Editing a nanobody against a DUF3859 protein

An acidic surface with exposed hydrophobic side chains poses a double problem: a binder must cover the nonpolar groups without leaving nearby carboxylates cut off from both water and a partner. The target here, a DUF3859 domain-containing protein from Marinifilaceae, offered such a surface across its strands and loops. All structures and changes in binding came from computation, not experiment.

Target sequence: MNIKIVDYGICKAIGETKKDIVPGSTTGYFLLSDDMEFVEKTDVIHPTTGLSFGISYQFSQDSEEAKLVDFVCRIRHPKLVNPVTKEQFTETTEEKDCYSDELGYDFYTFELDWEMQLGEWIFEIIYDDQIMCSQTFTLKE

Starting nanobody: EVQLVESGGGLVQTGDSLRLSCAASGSIFKNQEAAWFRQAPGKQRELVARVTSDDSEDYADFAKVRFTISRDTAKQTVYLQMSSLRPEDTAVYYCAVKLGRKIYWGQGTQVTVSS

A model of the two together, with the target as the first chain:
Amino acid sequence: MNIKIVDYGICKAIGETKKDIVPGSTTGYFLLSDDMEFVEKTDVIHPTTGLSFGISYQFSQDSEEAKLVDFVCRIRHPKLVNPVTKEQFTETTEEKDCYSDELGYDFYTFELDWEMQLGEWIFEIIYDDQIMCSQTFTLKE
Amino acid sequence: EVQLVESGGGLVQTGDSLRLSCAASGSIFKNQEAAWFRQAPGKQRELVARVTSDDSEDYADFAKVRFTISRDTAKQTVYLQMSSLRPEDTAVYYCAVKLGRKIYWGQGTQVTVSS
Repeated sequence: MNIKIVDYGICKAIGETKKDIVPGSTTGYFLLSDDMEFVEKTDVIHPTTGLSFGISYQFSQDSEEAKLVDFVCRIRHPKLVNPVTKEQFTETTEEKDCYSDELGYDFYTFELDWEMQLGEWIFEIIYDDQIMCSQTFTLKE
Repeated sequence: EVQLVESGGGLVQTGDSLRLSCAASGSIFKNQEAAWFRQAPGKQRELVARVTSDDSEDYADFAKVRFTISRDTAKQTVYLQMSSLRPEDTAVYYCAVKLGRKIYWGQGTQVTVSS
């Protein structure tokens, strides 16, 4: 199994966005969108409320039959402190699955000021306990 | 929020037919990808059939001739019509639906095919 980044940068949700409650995660929820559109290819992010950025990636294997791939998206970031729970996070992880003949997408959307910590934000796709691909973003003013 | 409930499994004989149903809560079967998977004891879960958002159908090689996936958006239900069943088709059958970028699963229905 090879996993390769095919696009990255600032993106915009297409369709309806919903909150999926995930206790113990950084914000307590993940944002779910029907699809994402990349609007600017960049690894430099100037954070503002409502901005989304992330990656898309492609699976490849020596099989022509589509299969469901289980993997983890990990975003490593500067320390975030949730002001409600007081929990501290240096990474945000999400268990994911995707059909091997479809693109994967991962993004982070800033909704609250405490999420917008400057520094390096690193998206990693982990399969079989190995980092298969990564993209580094620099958040700055 | 999303619940999927499979039904229609049971004990049947070689050569029999079964129709599996997957009922969904809410109005989720419009053009979402839906699939049937199966898992035999000691084996990994494998794709049986998938219907995509553009109504294209994909089948595993073992299912291509004998099984048919379909959906009925009025009834919010996905079906798997299985024909000419064989003992090797014995497995727990799972319904899966892709909503956005997330896949939701039912709890499964047992199909057992005796020789």

Numbering runs sequentially along each chain, not by an antibody scheme. In the starting model, binder F37, I103 and W105 gathered around target L68, while F37, R50 and I103 lay against target Y99. Binder R50, K98 and K102 formed salt bridges. Each step was compared with the current lead, initially this design.

Step 1 combined E33F, G100A and I103V and gave a much poorer predicted binder. In the lead, binder E33 in CDR1 sat near the like charge of target E102, G100 in CDR3 brushed target S33 and D34, and I103 met target L68, D97 and Y99. The variant could not be placed reliably, so its contacts were unknown.

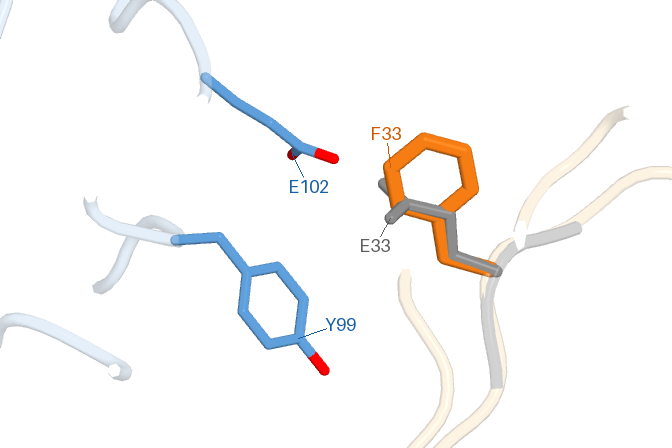
E33F overlaid on the earlier pose near target Y99 and E102, with the old side chain gray, the new one orange and target residues blue. Each close-up shows one of several predicted models, with close polar atoms joined by dashes; the text goes by what most predictions agree on, which may be fewer bonds.

Step 2, R50Y with I103L, was far inferior by the score. Binder R50 in CDR2 had rested on target Y99 and paired with target D101 and E102. Tyrosine cannot form those salt bridges, a plausible cost, though no dependable complex emerged and leucine may also have mattered.

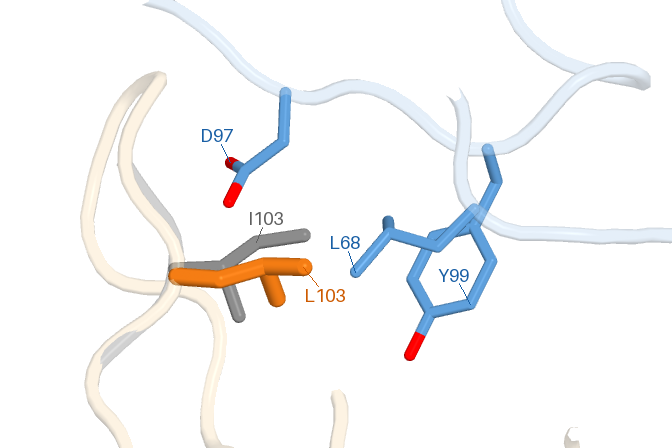
I103L overlaid on the earlier pose beside target L68, D97 and Y99.

In step 3, E33R and G100A made a much poorer predicted binder. Reversing the charge near target E102 looked sensible, but alanine also restricts a backbone that glycine leaves flexible. With the binding geometry uncertain, neither effect could be assessed.

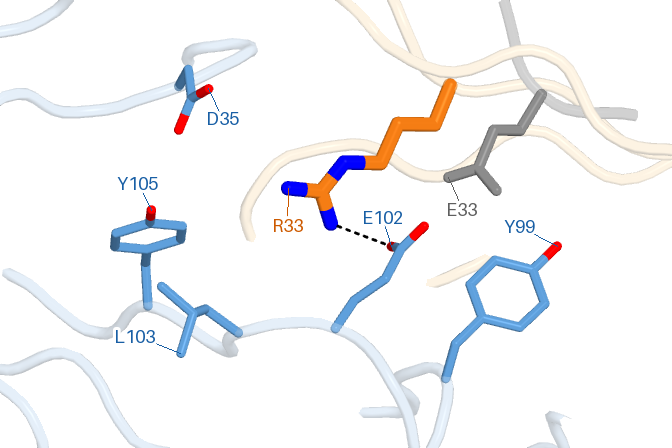
E33R with target D35, Y99, E102, L103 and Y105.

Step 4 introduced A35P and R50F, a far inferior pair by the score. Binder A35 had only grazed target Y99. Proline may have strained the backbone, and phenylalanine removed the charge facing target D101 and E102, but there was no trustworthy model to check.

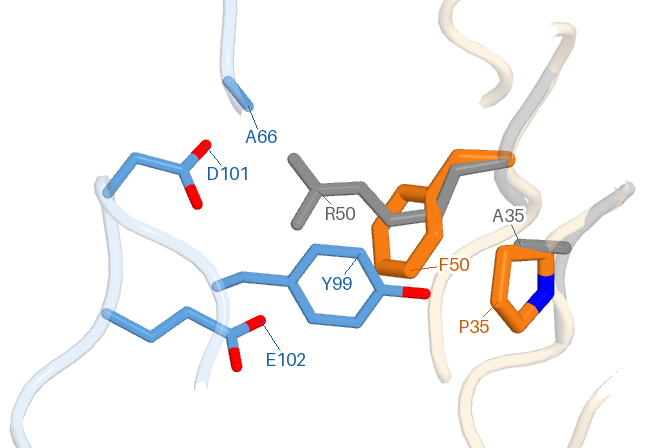
R50F and A35P overlaid on the earlier pose near target A66, Y99, D101 and E102.

A35V and G100R, in step 5, yielded a much poorer predicted binder. Both enlarged small residues lying at the very edge of contact. The variant's placement was unresolved, and the contacts did not explain the loss.

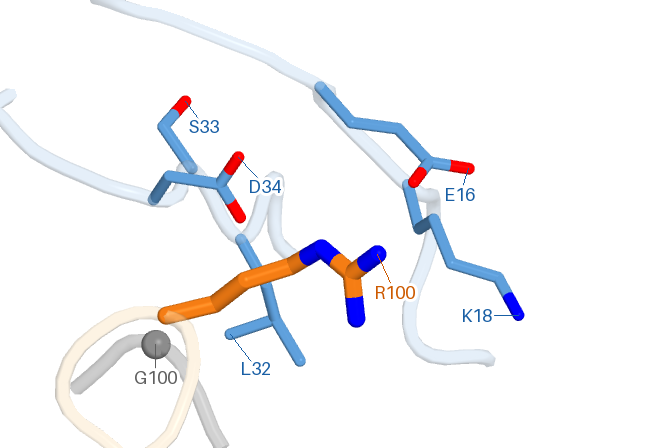
G100R with target E16, K18, L32, S33 and D34.

Step 6 paired E33R with R101K and proved far inferior by the score. Binder R101 had lain against target Y105 and F107, close to target K96. Lysine keeps the charge but lacks the flat guanidinium group that suits aromatic neighbors. That was only a possible cause, given the second edit and an unreliable pose.

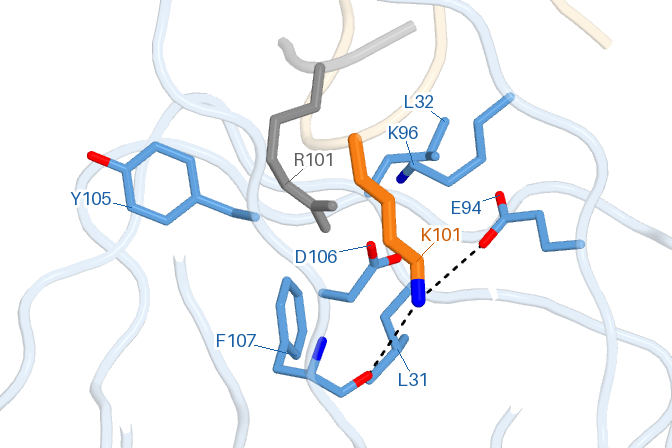
R101K with target residues including K96, Y105 and F107.

With A35Q, R50S and I103E, step 7 produced a much poorer predicted binder. It removed a partner for the target's acids and put a carboxylate where isoleucine had touched target L68 and D97. Repulsion seemed plausible, although no convincing complex was found.

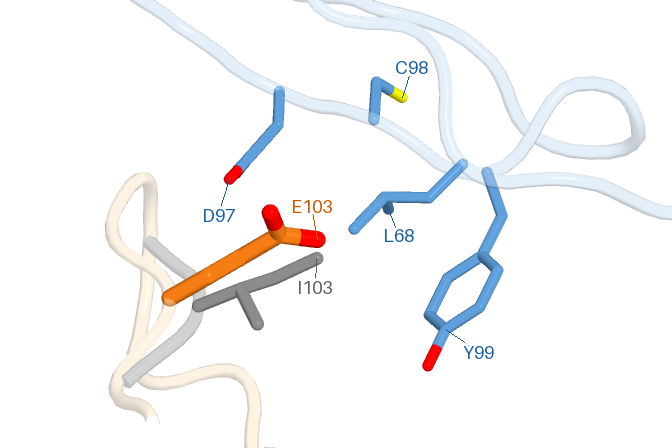
I103E overlaid on the earlier pose beside target L68, D97, C98 and Y99.

Step 8 tried E33R, R50Q and I103G, and the result was far inferior by the score. Its orientation on the target was unclear. The new arginine apparently could not make up for losing both the R50 salt bridges and the I103 side chain.

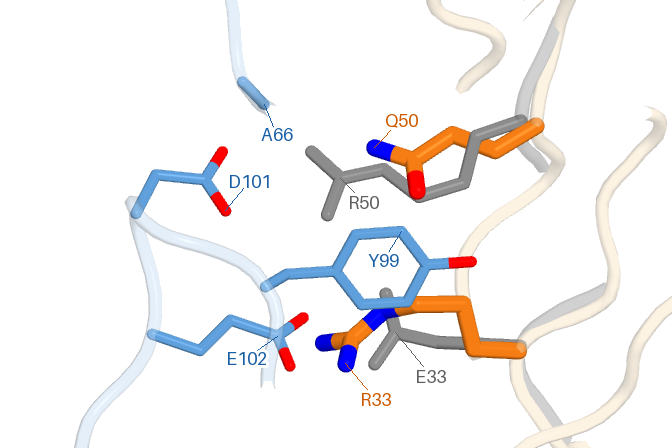
R50Q and E33R overlaid on the earlier pose near target A66, Y99, D101 and E102.

Step 9, comprising R50G, K98A and R101F, gave a much poorer predicted binder. Binder R50 and K98 had both paired with target E102. Stripping positive charge from a face that met acids offered a likely explanation, though the new contacts could not be established.

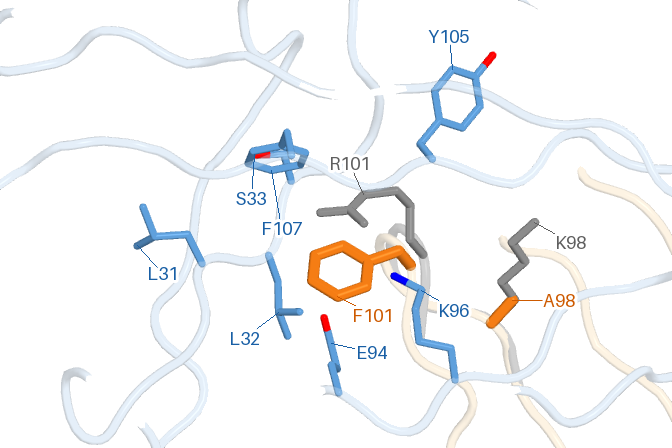
R101F and K98A overlaid on the earlier pose, with target residues including K96, Y105 and F107.

In step 10, A35F with I103Y was far inferior by the score. Both positions bordered target Y99, so two added rings may have crowded one another, but the model was too uncertain to say. The starting design remained the current lead.

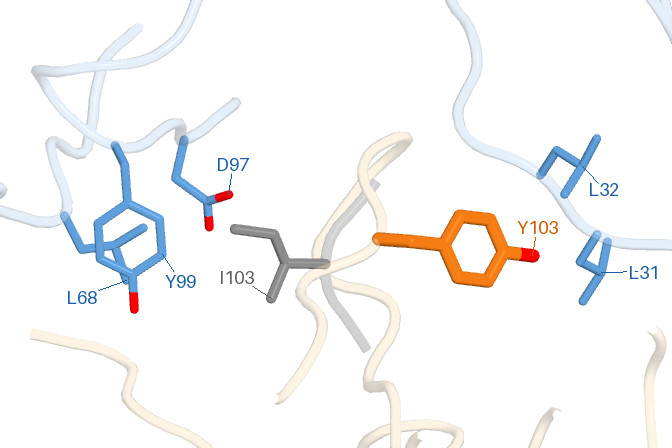
I103Y with target L31, L32, L68, D97 and Y99.

Step 11 combined N31D, K98R and G100Y and gave a better predicted binder. Binder R98 kept the salt bridge to target E102, added another to target D97, hydrogen bonded to that residue's backbone and leaned on target Y99. Where glycine had offered little, binder Y100 spread over target E16, K18 and L32, with a hydrogen bond to E16 and a backbone hydrogen bond to target D34. Binder D31, like the asparagine before it, made no lasting contact.

Elsewhere, binder L47 reached target A66 and binder D61 engaged target E65, while R50 lost its bridge to target E102 and I103 left target Y99. The broader reach of CDR3 probably explained the gain, although no edit was tested alone. All three were carried into the current lead.

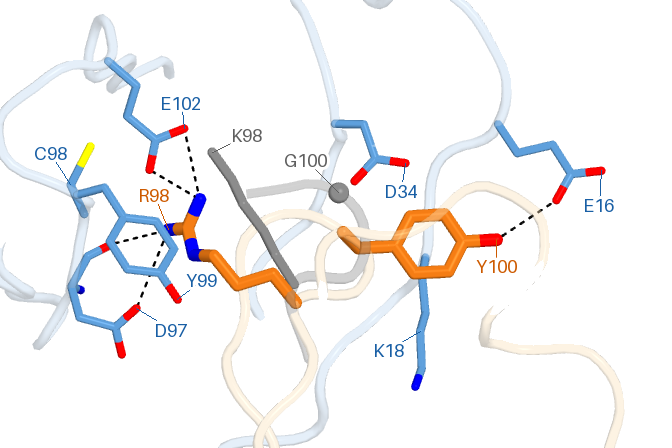
G100Y and K98R with target residues including E16, K18, D34, D97, Y99 and E102.

Step 12, Q32N with L99I, was superior by the score. Binder position 32 had no persistent target contact either way, and I99 gave up the faint touch that L99 had made with target D34. Nearby, binder Y100 settled against target S33 and binder K102 against target D20, while L47 left target A66 and R98 lost its hydrogen bond to the target D97 backbone. The loops may have adjusted, but the contacts gave no direct explanation. Both edits were kept.

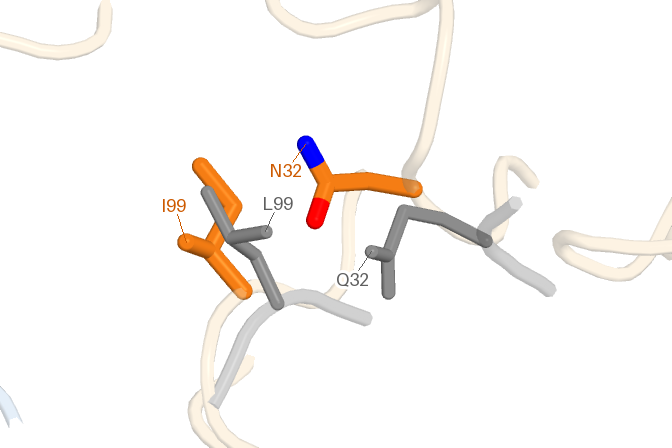
L99I and Q32N, with no target residue close enough to draw.

In step 13, I103V and Y104F made a much poorer predicted binder. Valine still touched target L68 and D97, as isoleucine had, and F104 lost only a marginal contact with target K18. A smaller nonpolar surface or the missing hydroxyl might have mattered, but such modest contact changes did not account for so large a drop.

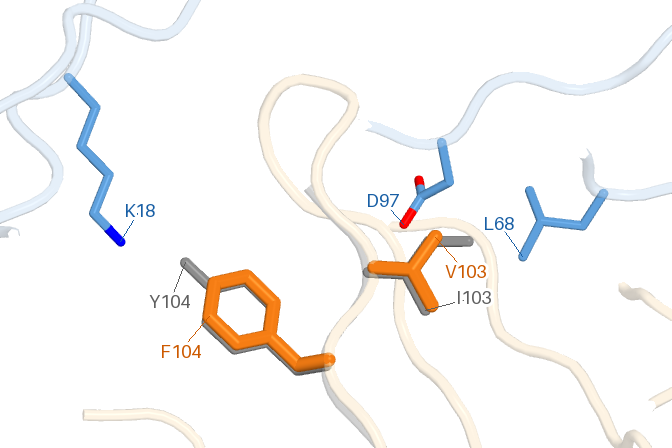
I103V and Y104F with target K18, L68 and D97.

Step 14 introduced R50H, R98L and R101N and was far inferior by the score. In the current lead, binder R50 paired with target D101 and R98 with target E102. Binder R101 now also bridged to E102, lay against target D34 and Y105, and hydrogen bonded to the backbones of target D34 and L103. Replacing all three arginines probably dismantled this network, and no reliable pose remained.

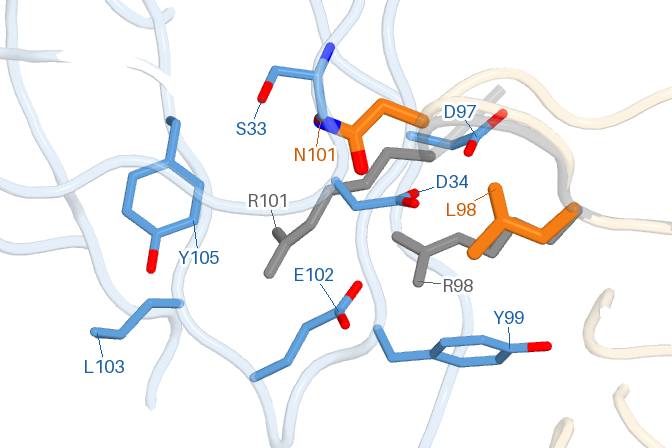
R101N and R98L overlaid on the earlier pose, with target residues including D34, Y99, E102 and Y105.

E33A and R101K, in step 15, yielded a much poorer predicted binder. Binder E33 by then touched target Y99 and hydrogen bonded to it, a bond alanine's side chain cannot make. Lysine would also struggle to reproduce the several hydrogen bonds of R101. The variant's geometry was uncertain, either edit could have contributed, and the step 12 design stayed the current lead.

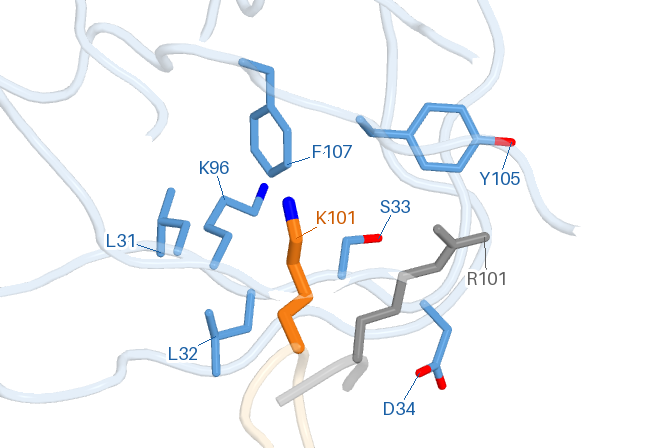
R101K overlaid on the earlier pose, with target residues including D34, K96, Y105 and F107.

Step 16 paired T52S with I103F and proved superior by the score. Neither threonine nor serine at binder position 52 held a steady contact. Binder F103 kept target L68 and exchanged target D97 for Y99, suggesting a better match between its ring and the nonpolar patch, though the edits were not separated. The side chain of binder R101 lost its hydrogen bond to the target D34 backbone. Both edits were retained.

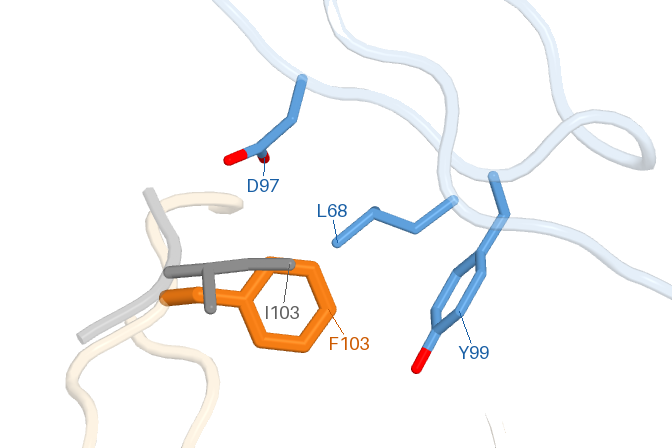
I103F with target L68, D97 and Y99.

The best design thus carried N31D, Q32N, T52S, K98R, L99I, G100Y and I103F. It was a far better predicted binder than the start, with a confidently modelled interface.

Final sequence: EVQLVESGGGLVQTGDSLRLSCAASGSIFKDNEAAWFRQAPGKQRELVARVSSDDSEDYADFAKVRFTISRDTAKQTVYLQMSSLRPEDTAVYYCAVRIYRKFYWGQGTQVTVSS

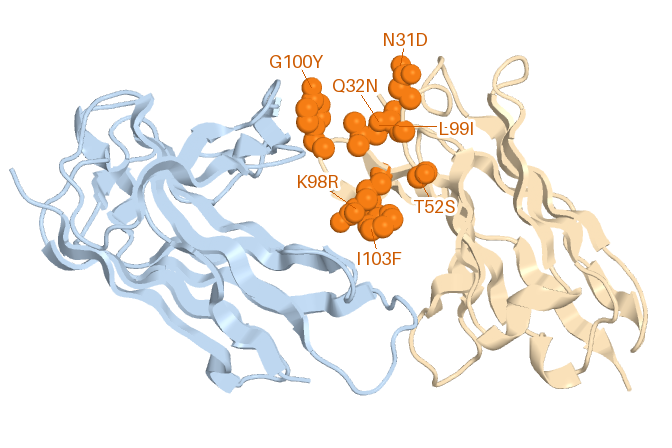
The final complex, with the target pale blue, the binder pale orange and side chains that differ from the start as orange spheres.

The predictions favored nonpolar cover for target L68 and Y99, supplied by binder F37, L47, F103 and W105, surrounded by cations matched to the target's acids: binder R50 to D101, R98 and R101 to E102, and K102 to D20. The favored design also laid binder Y100 across target E16, K18, L32 and S33, and kept binder E33 as a hydrogen-bond partner for target Y99.

They disfavored combinations that replaced binder E33, A35, R50 or R101, even with lysine at 101, or that removed the charge at 98. At binder position 103, valine, leucine, glycine, glutamate and tyrosine appeared only in poorer predicted binders, as did alanine and arginine at 100. Because every edit had company, these were cautions about combinations, within an overall predicted preference for aromatic packing bordered by well-placed arginines.